User: Which surface of the target, the barrier-to-autointegration factor-like protein from Protostomia, does this antibody Fv cover?

Target: MSTTSQKRRNFVSEPMGNKHVSTLPGIGEALGERLERRGYDKASKLLGEFLVHNKDKTLFTETLQKNCGANRKQASDCYDALKDWSDAFL

Starting design: VH: EVQLVQSGAEVKKPGESLKISCKGSGYAFAELATAWVRQMPGKGLEWMGMIEPGLDIIRYSPSFQGQVTISADKSITTAYLQWSSLKASDTAMYYCARVDTENRRGLDYWGQGTLVTVSS VL: DIVMTQTPLSSPVTLGQPASISCRSSQSVVKHNGENRLSWLQQRPGQPPRLLIYKASNRFSGVPDRFSGSGAGTDFTLKISRVEAEDVGVYYCMQKKQLPYTFGGGTKVEIK

Computed backbone of the complex, before any changes:
Amino acid sequence: MSTTSQKRRNFVSEPMGNKHVSTLPGIGEALGERLERRGYDKASKLLGEFLVHNKDKTLFTETLQKNCGANRKQASDCYDALKDWSDAFL
Amino acid sequence: EVQLVQSGAEVKKPGESLKISCKGSGYAFAELATAWVRQMPGKGLEWMGMIEPGLDIIRYSPSFQGQVTISADKSITTAYLQWSSLKASDTAMYYCARVDTENRRGLDYWGQGTLVTVSS
Amino acid sequence: DIVMTQTPLSSPVTLGQPASISCRSSQSVVKHNGENRLSWLQQRPGQPPRLLIYKASNRFSGVPDRFSGSGAGTDFTLKISRVEAEDVGVYYCMQKKQLPYTFGGGTKVEIK
Repeated sequence: MSTTSQKRRNFVSEPMGNKHVSTLPGIGEALGERLERRGYDKASKLLGEFLVHNKDKTLFTETLQKNCGANRKQASDCYDALKDWSDAFL
Repeated sequence: EVQLVQSGAEVKKPGESLKISCKGSGYAFAELATAWVRQMPGKGLEWMGMIEPGLDIIRYSPSFQGQVTISADKSITTAYLQWSSLKASDTAMYYCARVDTENRRGLDYWGQGTLVTVSS
Repeated sequence: DIVMTQTPLSSPVTLGQPASISCRSSQSVVKHNGENRLSWLQQRPGQPPRLLIYKASNRFSGVPDRFSGSGAGTDFTLKISRVEAEDVGVYYCMQKKQLPYTFGGGTKVEIK
């Protein structure tokens, strides 16, 4: 079992590439499958949503909750990882 | 216990509309997808599409996109499959099935089927 | 689309003897997490399909232990160790790795 802390460290330490959306912290297999059904199969597509919302945490997390049913913590964990990755690589 | 109960058999003429139903019970209907599967007489199974009602996630097989409409009414835990204009080639058995994403069991519980016969 | 090919098309079996059904996919059905998104379904005459095996090798609730699944990647097998009369029917493999989900053409198991 991988924890969200370990998942975050793994995600933010390297280029995003073609990583599956469920490699993002907060996005487990059930949420990942729902996101795939909406066309968000890769982490980079959620990075796109993050950037479209101008990195606004509230807008991004509300969108994520609406699109895949993430709870508040799951959505926040995902946001924080994208922000950290963005700060490091963009 | 998990159950999916489908509406009864239909005999129709080409050009008529039809809406068949699949009522789920014994689980959180809005949180799990319901899939529709066609079985033409003497043939195998074909995935048509699915709906997850709580998030309004609807996906169609490319072969069925634009040919049918999948919908649901959460208040009565019912999924629907409908045609605006039936063709004789729509004659088939139609199954609904629950999609288990929690344990990734796929199509784990199935309805009894609805036979649709379309002939002039 | 991932094409699922089953062999044989028909498998007549003497009561009490084993049966083996093959399913091959045109591309890997392995998800990023290593799971084989391959299910086996049974359709008895006149009945709806029912789930037997999921994730290649896990028996669904209520499925007798004479049914077993194996394989990985693109090559999968369903085995019935001792065929009983109630096992007559058509068996389908199905992938749920990617949309659209697809089924094999089916294998008819019958008592000879």

Expert: It covers a mostly helical patch, where acidic Glu29, Glu33 and Glu36 lie beside basic Arg34, Arg37 and Arg38, with His20 and Gly69 in nearby loops. All structures and outcomes here are computed rather than measured, and real binding may differ.

H: and L: mark the antibody's heavy and light chains, and target residues have no prefix. Numbering is sequential along each chain. Each candidate is compared with the incumbent, the best design so far.

User: In CDR-H1, H:Glu31 makes a backbone hydrogen bond to Arg34. If H:Glu31Lys were built, would it beat the starting design at binding?

Expert: Most likely, yes, and it becomes the incumbent. Lysine keeps that bond, while H:Ile57 stops resting against Arg34, and H:Arg59 against Arg37. These contacts do not explain the predicted gain.

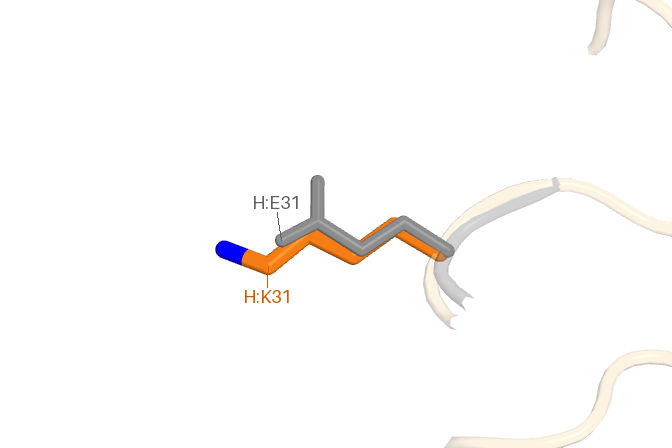
H:Glu31Lys is shown with the old side chain gray and the new one orange; target residues, blue in close-ups, are too distant to appear here. These views use one predicted model apiece and draw its polar contacts as dashes; the discussion ignores those that don't recur across predictions.

User: L:His32, in CDR-L1, lies against His20 and hydrogen-bonds to Ser22 and Glu29. Would L:His32Tyr count as affinity maturation?

Expert: No, it is predicted to erode affinity. Tyrosine touches His20 and still bonds to Ser22, but not to Glu29. Although H:Arg104 gains a salt bridge to Glu29, acidic L:Glu35 also comes close to that carboxylate. The lost bond and added repulsion may outweigh the bridge.

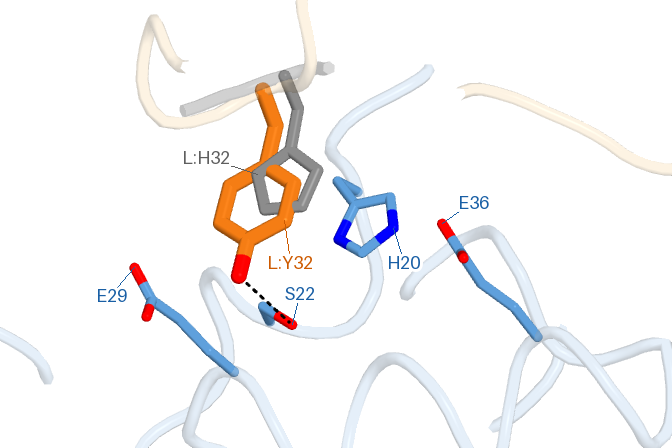
L:His32Tyr is shown with target His20, Ser22, Glu29 and Glu36.

User: Will the target be bound less tightly after L:His32Trp, which replaces the same histidine?

Expert: Yes, less tightly, by prediction. Tryptophan covers His20, Ser22 and Glu29 but hydrogen-bonds to none of them. H:Arg104 again bridges to Glu29, yet neither that nor the broader ring seems to repay the loss of histidine's polar contacts.

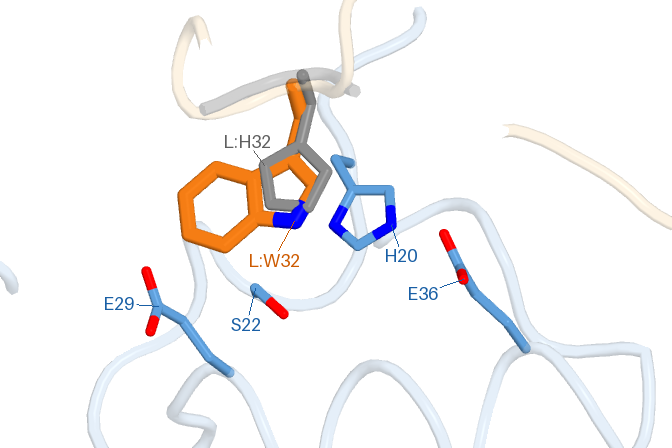
L:His32Trp appears beside target His20, Ser22, Glu29 and Glu36.

User: H:Ala33, in CDR-H1, only grazes Arg37. In your view, is H:Ala33Glu a gain or a loss for binding?

Expert: Seemingly a loss, as modelled. Glutamate forms a salt bridge with Arg37, and L:Tyr101 adds a hydrogen bond there, but H:Leu55 loses its contact with Arg34 and its backbone bond to Arg38. The new charge pair may come at the expense of the neighboring fit.

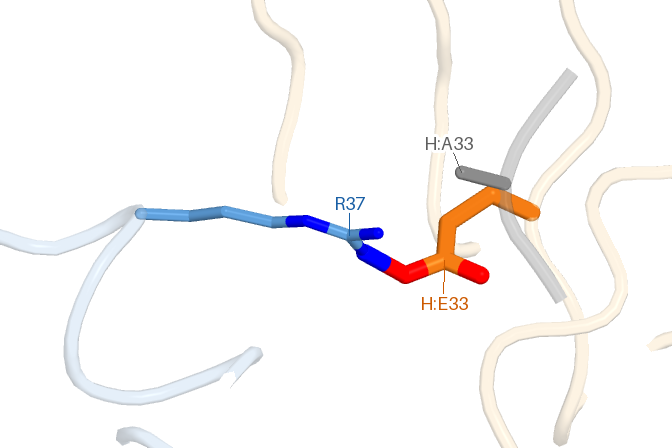
H:Ala33Glu is shown with target Arg37.

User: Predict the consequence for target engagement of L:His32Gln, at the histidine that meets His20, Ser22 and Glu29.

Expert: Much weaker engagement is expected. No reliable bound arrangement emerges, so new contacts cannot be described. Glutamine can form hydrogen bonds, but its flexible chain may not position them as histidine's ring does.

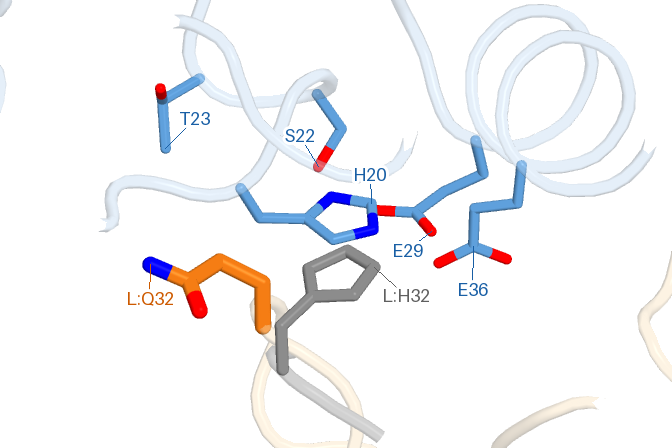
L:His32Gln is drawn with target His20, Ser22, Thr23, Glu29 and Glu36.

User: In the incumbent, H:Leu55 of CDR-H2 nestles against Arg34, Cys68 and Gly69, with a backbone hydrogen bond to Arg38. Is H:Leu55Asn predicted to bind more strongly?

Expert: No, it is predicted to bind more weakly. Asparagine keeps the backbone bond and the Cys68 contact but lets go of Arg34 and Gly69. A polar amide probably fills this space less well than leucine's hydrocarbon branches.

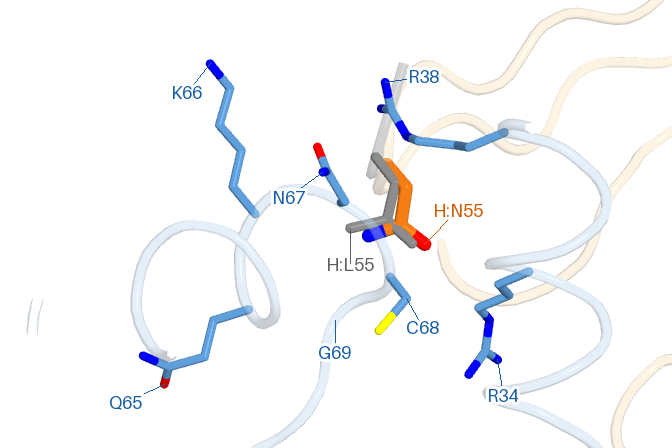
H:Leu55Asn appears among target residues including Arg34, Arg38, Cys68 and Gly69.

User: L:His32Thr replaces the hydrogen-bonding partner of Ser22 and Glu29. If built, would this candidate beat the incumbent?

Expert: Probably not; its predicted binding falls far short, and its placement on the target is uncertain. Threonine may be too short to span the residues that histidine reaches.

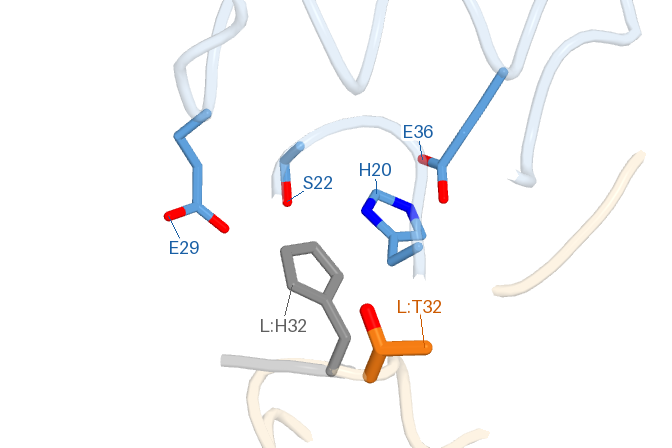
L:His32Thr is shown with target His20, Ser22, Glu29 and Glu36.

User: Would H:Leu55Ser, at the leucine touching Arg34, Cys68 and Gly69, be an affinity-maturing replacement?

Expert: No, computed affinity erodes sharply. There is no trustworthy complex to inspect, but small, polar serine presumably gives up most of leucine's nonpolar contact.

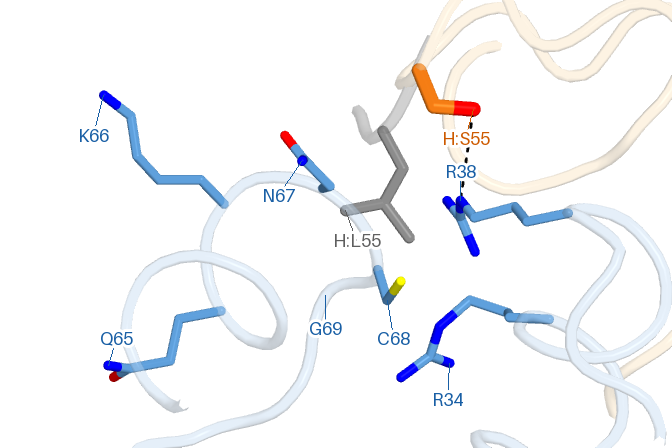
H:Leu55Ser is drawn with target residues including Arg34, Arg38, Cys68 and Gly69.

User: One candidate pairs H:Leu55Ile, at that same leucine, with L:Asn33Gly in CDR-L1, where asparagine touches and hydrogen-bonds to Glu29. Will the target be held less tightly?

Expert: Yes, far less tightly in the prediction, which settles on no dependable pose. Isoleucine branches closer to the backbone and may fit poorly, while glycine removes a side chain that engages Glu29. Either or both could be responsible.

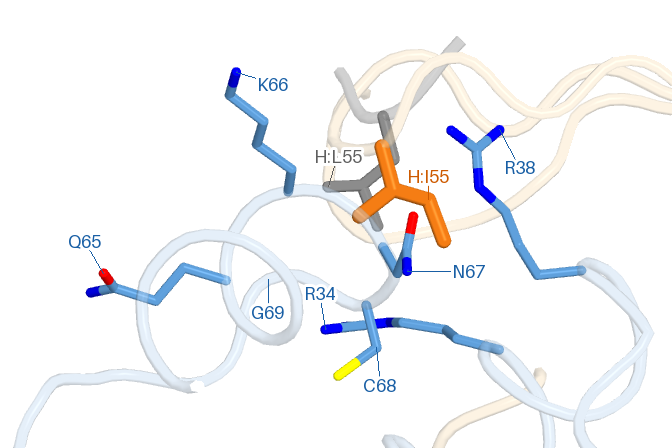
H:Leu55Ile is shown near target residues including Arg34, Arg38, Cys68 and Gly69.

User: H:Asp56, in CDR-H2, just brushes Arg38. Is H:Asp56Tyr a gain or a loss?

Expert: Seemingly neither; predicted binding is a wash, so the incumbent stays. Tyrosine also makes only glancing contact with Arg38, though H:Ile57 regains contact with Arg34. This position probably lies too far out to matter much.

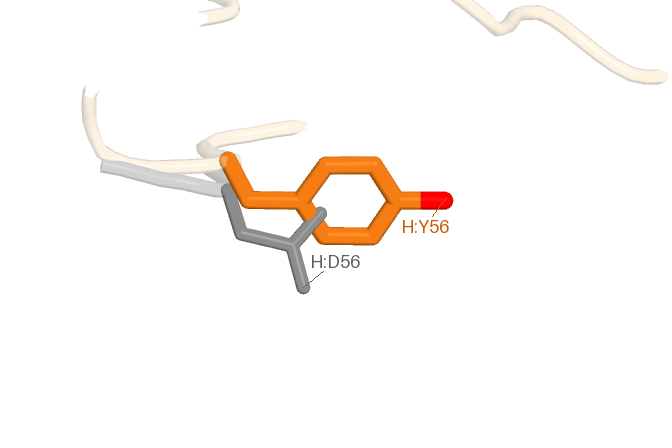
H:Asp56Tyr is shown with no target residue near enough to draw.

User: What does H:Leu55Gln, at the leucine lying against Arg34, Cys68 and Gly69, mean for target engagement?

Expert: Probably much weaker engagement, and the modelled pose is too uncertain to read. As with asparagine and serine, a polar group seems a poor substitute for leucine.

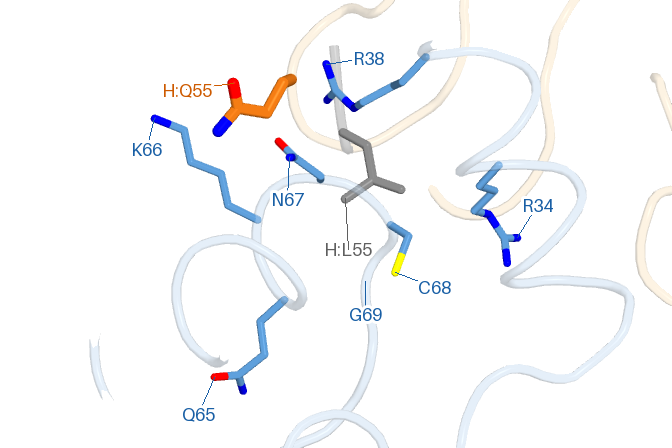
H:Leu55Gln is laid onto the incumbent's pose, near target residues including Arg34, Arg38, Cys68 and Gly69.

User: Alongside that leucine in CDR-H2, H:Ile57 rests on Arg37 and Arg38. Is H:Leu55Tyr together with H:Ile57Pro predicted to bind more strongly?

Expert: No, predicted binding is far weaker, with no credible docking arrangement. Tyrosine may crowd leucine's space and proline may distort the loop, but their effects cannot be separated.

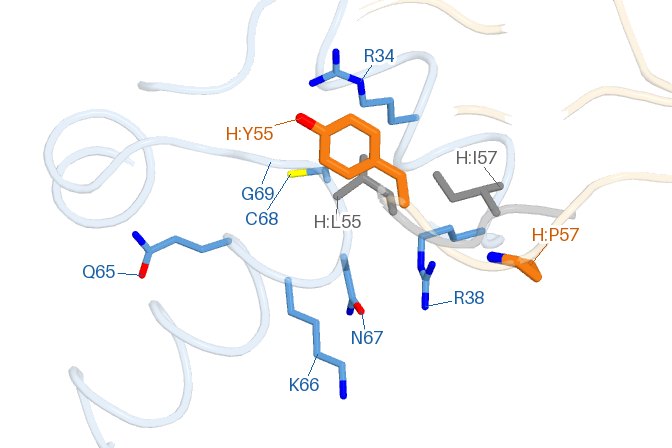
H:Leu55Tyr and H:Ile57Pro appear with target residues including Arg34, Arg38, Cys68 and Gly69.

User: H:Ile57Trp, at the same isoleucine, comes with L:Lys96Asp in CDR-L3, where lysine forms a salt bridge with Glu33 but sits near the like charge of Arg37. If built, would this candidate beat the incumbent?

Expert: Most likely, yes, by prediction, and both replacements are carried forward. Tryptophan lies on Arg37 and Arg38, H:Thr101 gains contact with Arg34, and L:Tyr101 bonds to Arg37, though some packing elsewhere in CDR-H2 is lost. Aspartate removes the repulsion with Arg37 but trades the Glu33 bridge for a meeting of negative charges. A broad aromatic ring suits arginine side chains, and relief near Arg37 may help too, so neither replacement can take the credit alone.

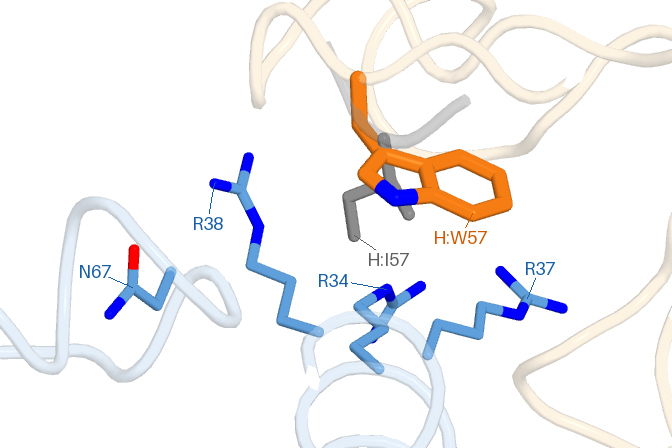
H:Ile57Trp is shown with target Arg34, Arg37, Arg38 and Asn67.

User: H:Arg104, in CDR-H3, leans on Glu29 without forming a salt bridge. Would H:Arg104Leu mature affinity?

Expert: Yes, predicted affinity improves, and this candidate becomes the incumbent. Leucine contacts Glu29, Ala30 and Glu33. L:Lys31 gains a salt bridge to Glu33 and L:Asp96 no longer sits close to that charge, although H:Thr101 leaves Ala30 and L:Tyr101 loses its Arg37 bond. Leucine probably suits the nonpolar surface formed by alanine and the glutamates' carbon stems, even on this acidic stretch of helix.

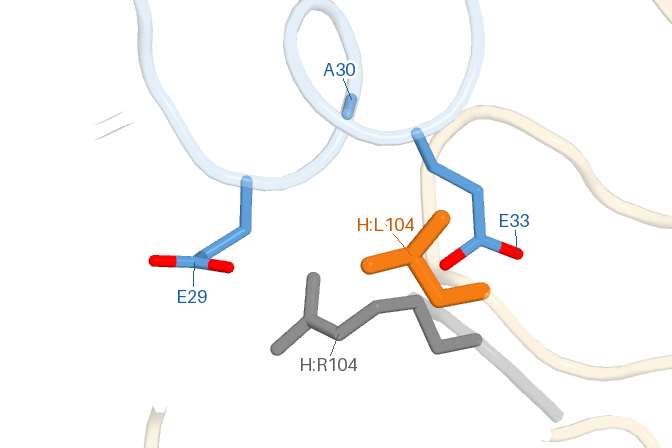
H:Arg104Leu is drawn with target Glu29, Ala30 and Glu33.

User: H:Trp57 now covers Arg37 and Arg38, while L:His32 hydrogen-bonds to His20, Ser22 and Glu29. Will the target be bound less tightly after H:Trp57Ser with L:His32Trp?

Expert: Yes, a much looser hold is expected. Serine scarcely reaches Arg38. The new tryptophan bonds to His20 but not to Ser22 or Glu29, and L:Glu35 approaches the like charge of Glu29. L:His32Trp alone is unfavorable in an earlier incumbent, and uncovering the arginines plausibly adds to the cost.

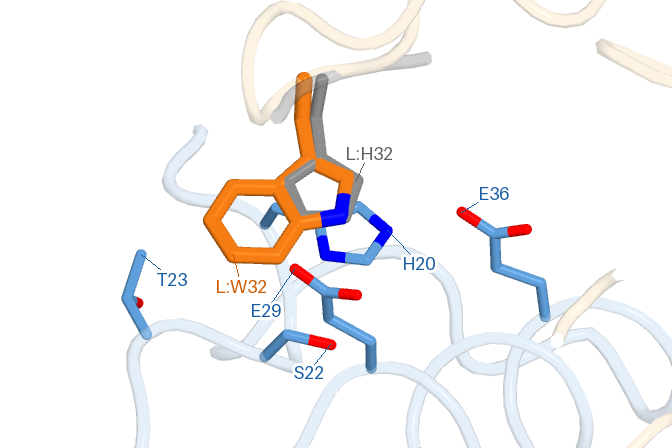
L:His32Trp appears with target His20, Ser22, Thr23, Glu29 and Glu36.

User: H:Glu52, in CDR-H2, presses against Arg34 and forms salt bridges with it and Arg37. Do you see H:Glu52Phe as a gain or a loss?

Expert: Seemingly a large loss in computed binding, with no well-defined complex. Phenylalanine cannot form those bridges, which probably anchor the loop to the arginines.

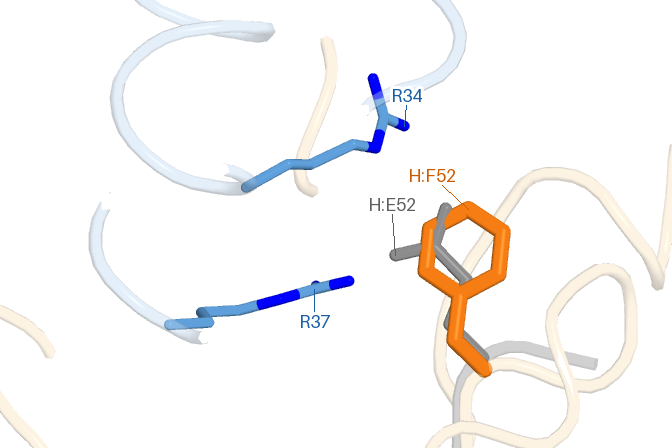
H:Glu52Phe is laid onto the incumbent's pose beside target Arg34 and Arg37.

User: Which design comes out best overall?

Expert: The one carrying H:Glu31Lys, H:Ile57Trp, H:Arg104Leu and L:Lys96Asp. It is predicted to bind far better than the start, with moderate confidence in its modelled interface.

Final design: VH: EVQLVQSGAEVKKPGESLKISCKGSGYAFAKLATAWVRQMPGKGLEWMGMIEPGLDWIRYSPSFQGQVTISADKSITTAYLQWSSLKASDTAMYYCARVDTENLRGLDYWGQGTLVTVSS VL: DIVMTQTPLSSPVTLGQPASISCRSSQSVVKHNGENRLSWLQQRPGQPPRLLIYKASNRFSGVPDRFSGSGAGTDFTLKISRVEAEDVGVYYCMQDKQLPYTFGGGTKVEIK

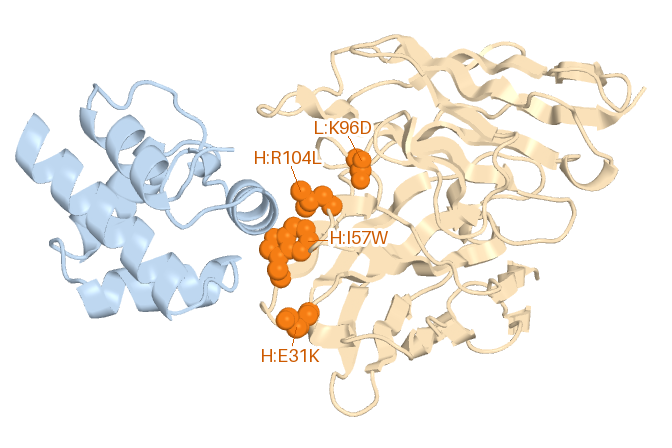
The whole final complex shows the target in pale blue and the binder in pale orange, with side chains that differ from the start as orange spheres.

User: What does this target want from a binder?

Expert: Around its arginines, the predictions favor an acid at H:52 bridging Arg34 and Arg37, leucine at H:55 against Arg34 and Cys68, and a large side chain at H:57 over Arg37 and Arg38, with tryptophan favored in combination with L:Asp96. H:Thr101 and H:Glu102 add polar contacts to Arg34.

On the acidic side, they favor histidine at L:32, whose compact ring bonds to His20, Ser22 and Glu29, supported by L:Asn33. Positive L:Lys31 and L:Arg37 meet Glu33, the lysine also reaching Glu36, while nonpolar leucine at H:104 covers the helix around Ala30.

They argue against polar residues at H:55, larger rings or ringless polar substitutes at L:32, and an aromatic in place of the acid at H:52. They also caution against adding a salt bridge, as at H:33, when it costs neighboring contacts.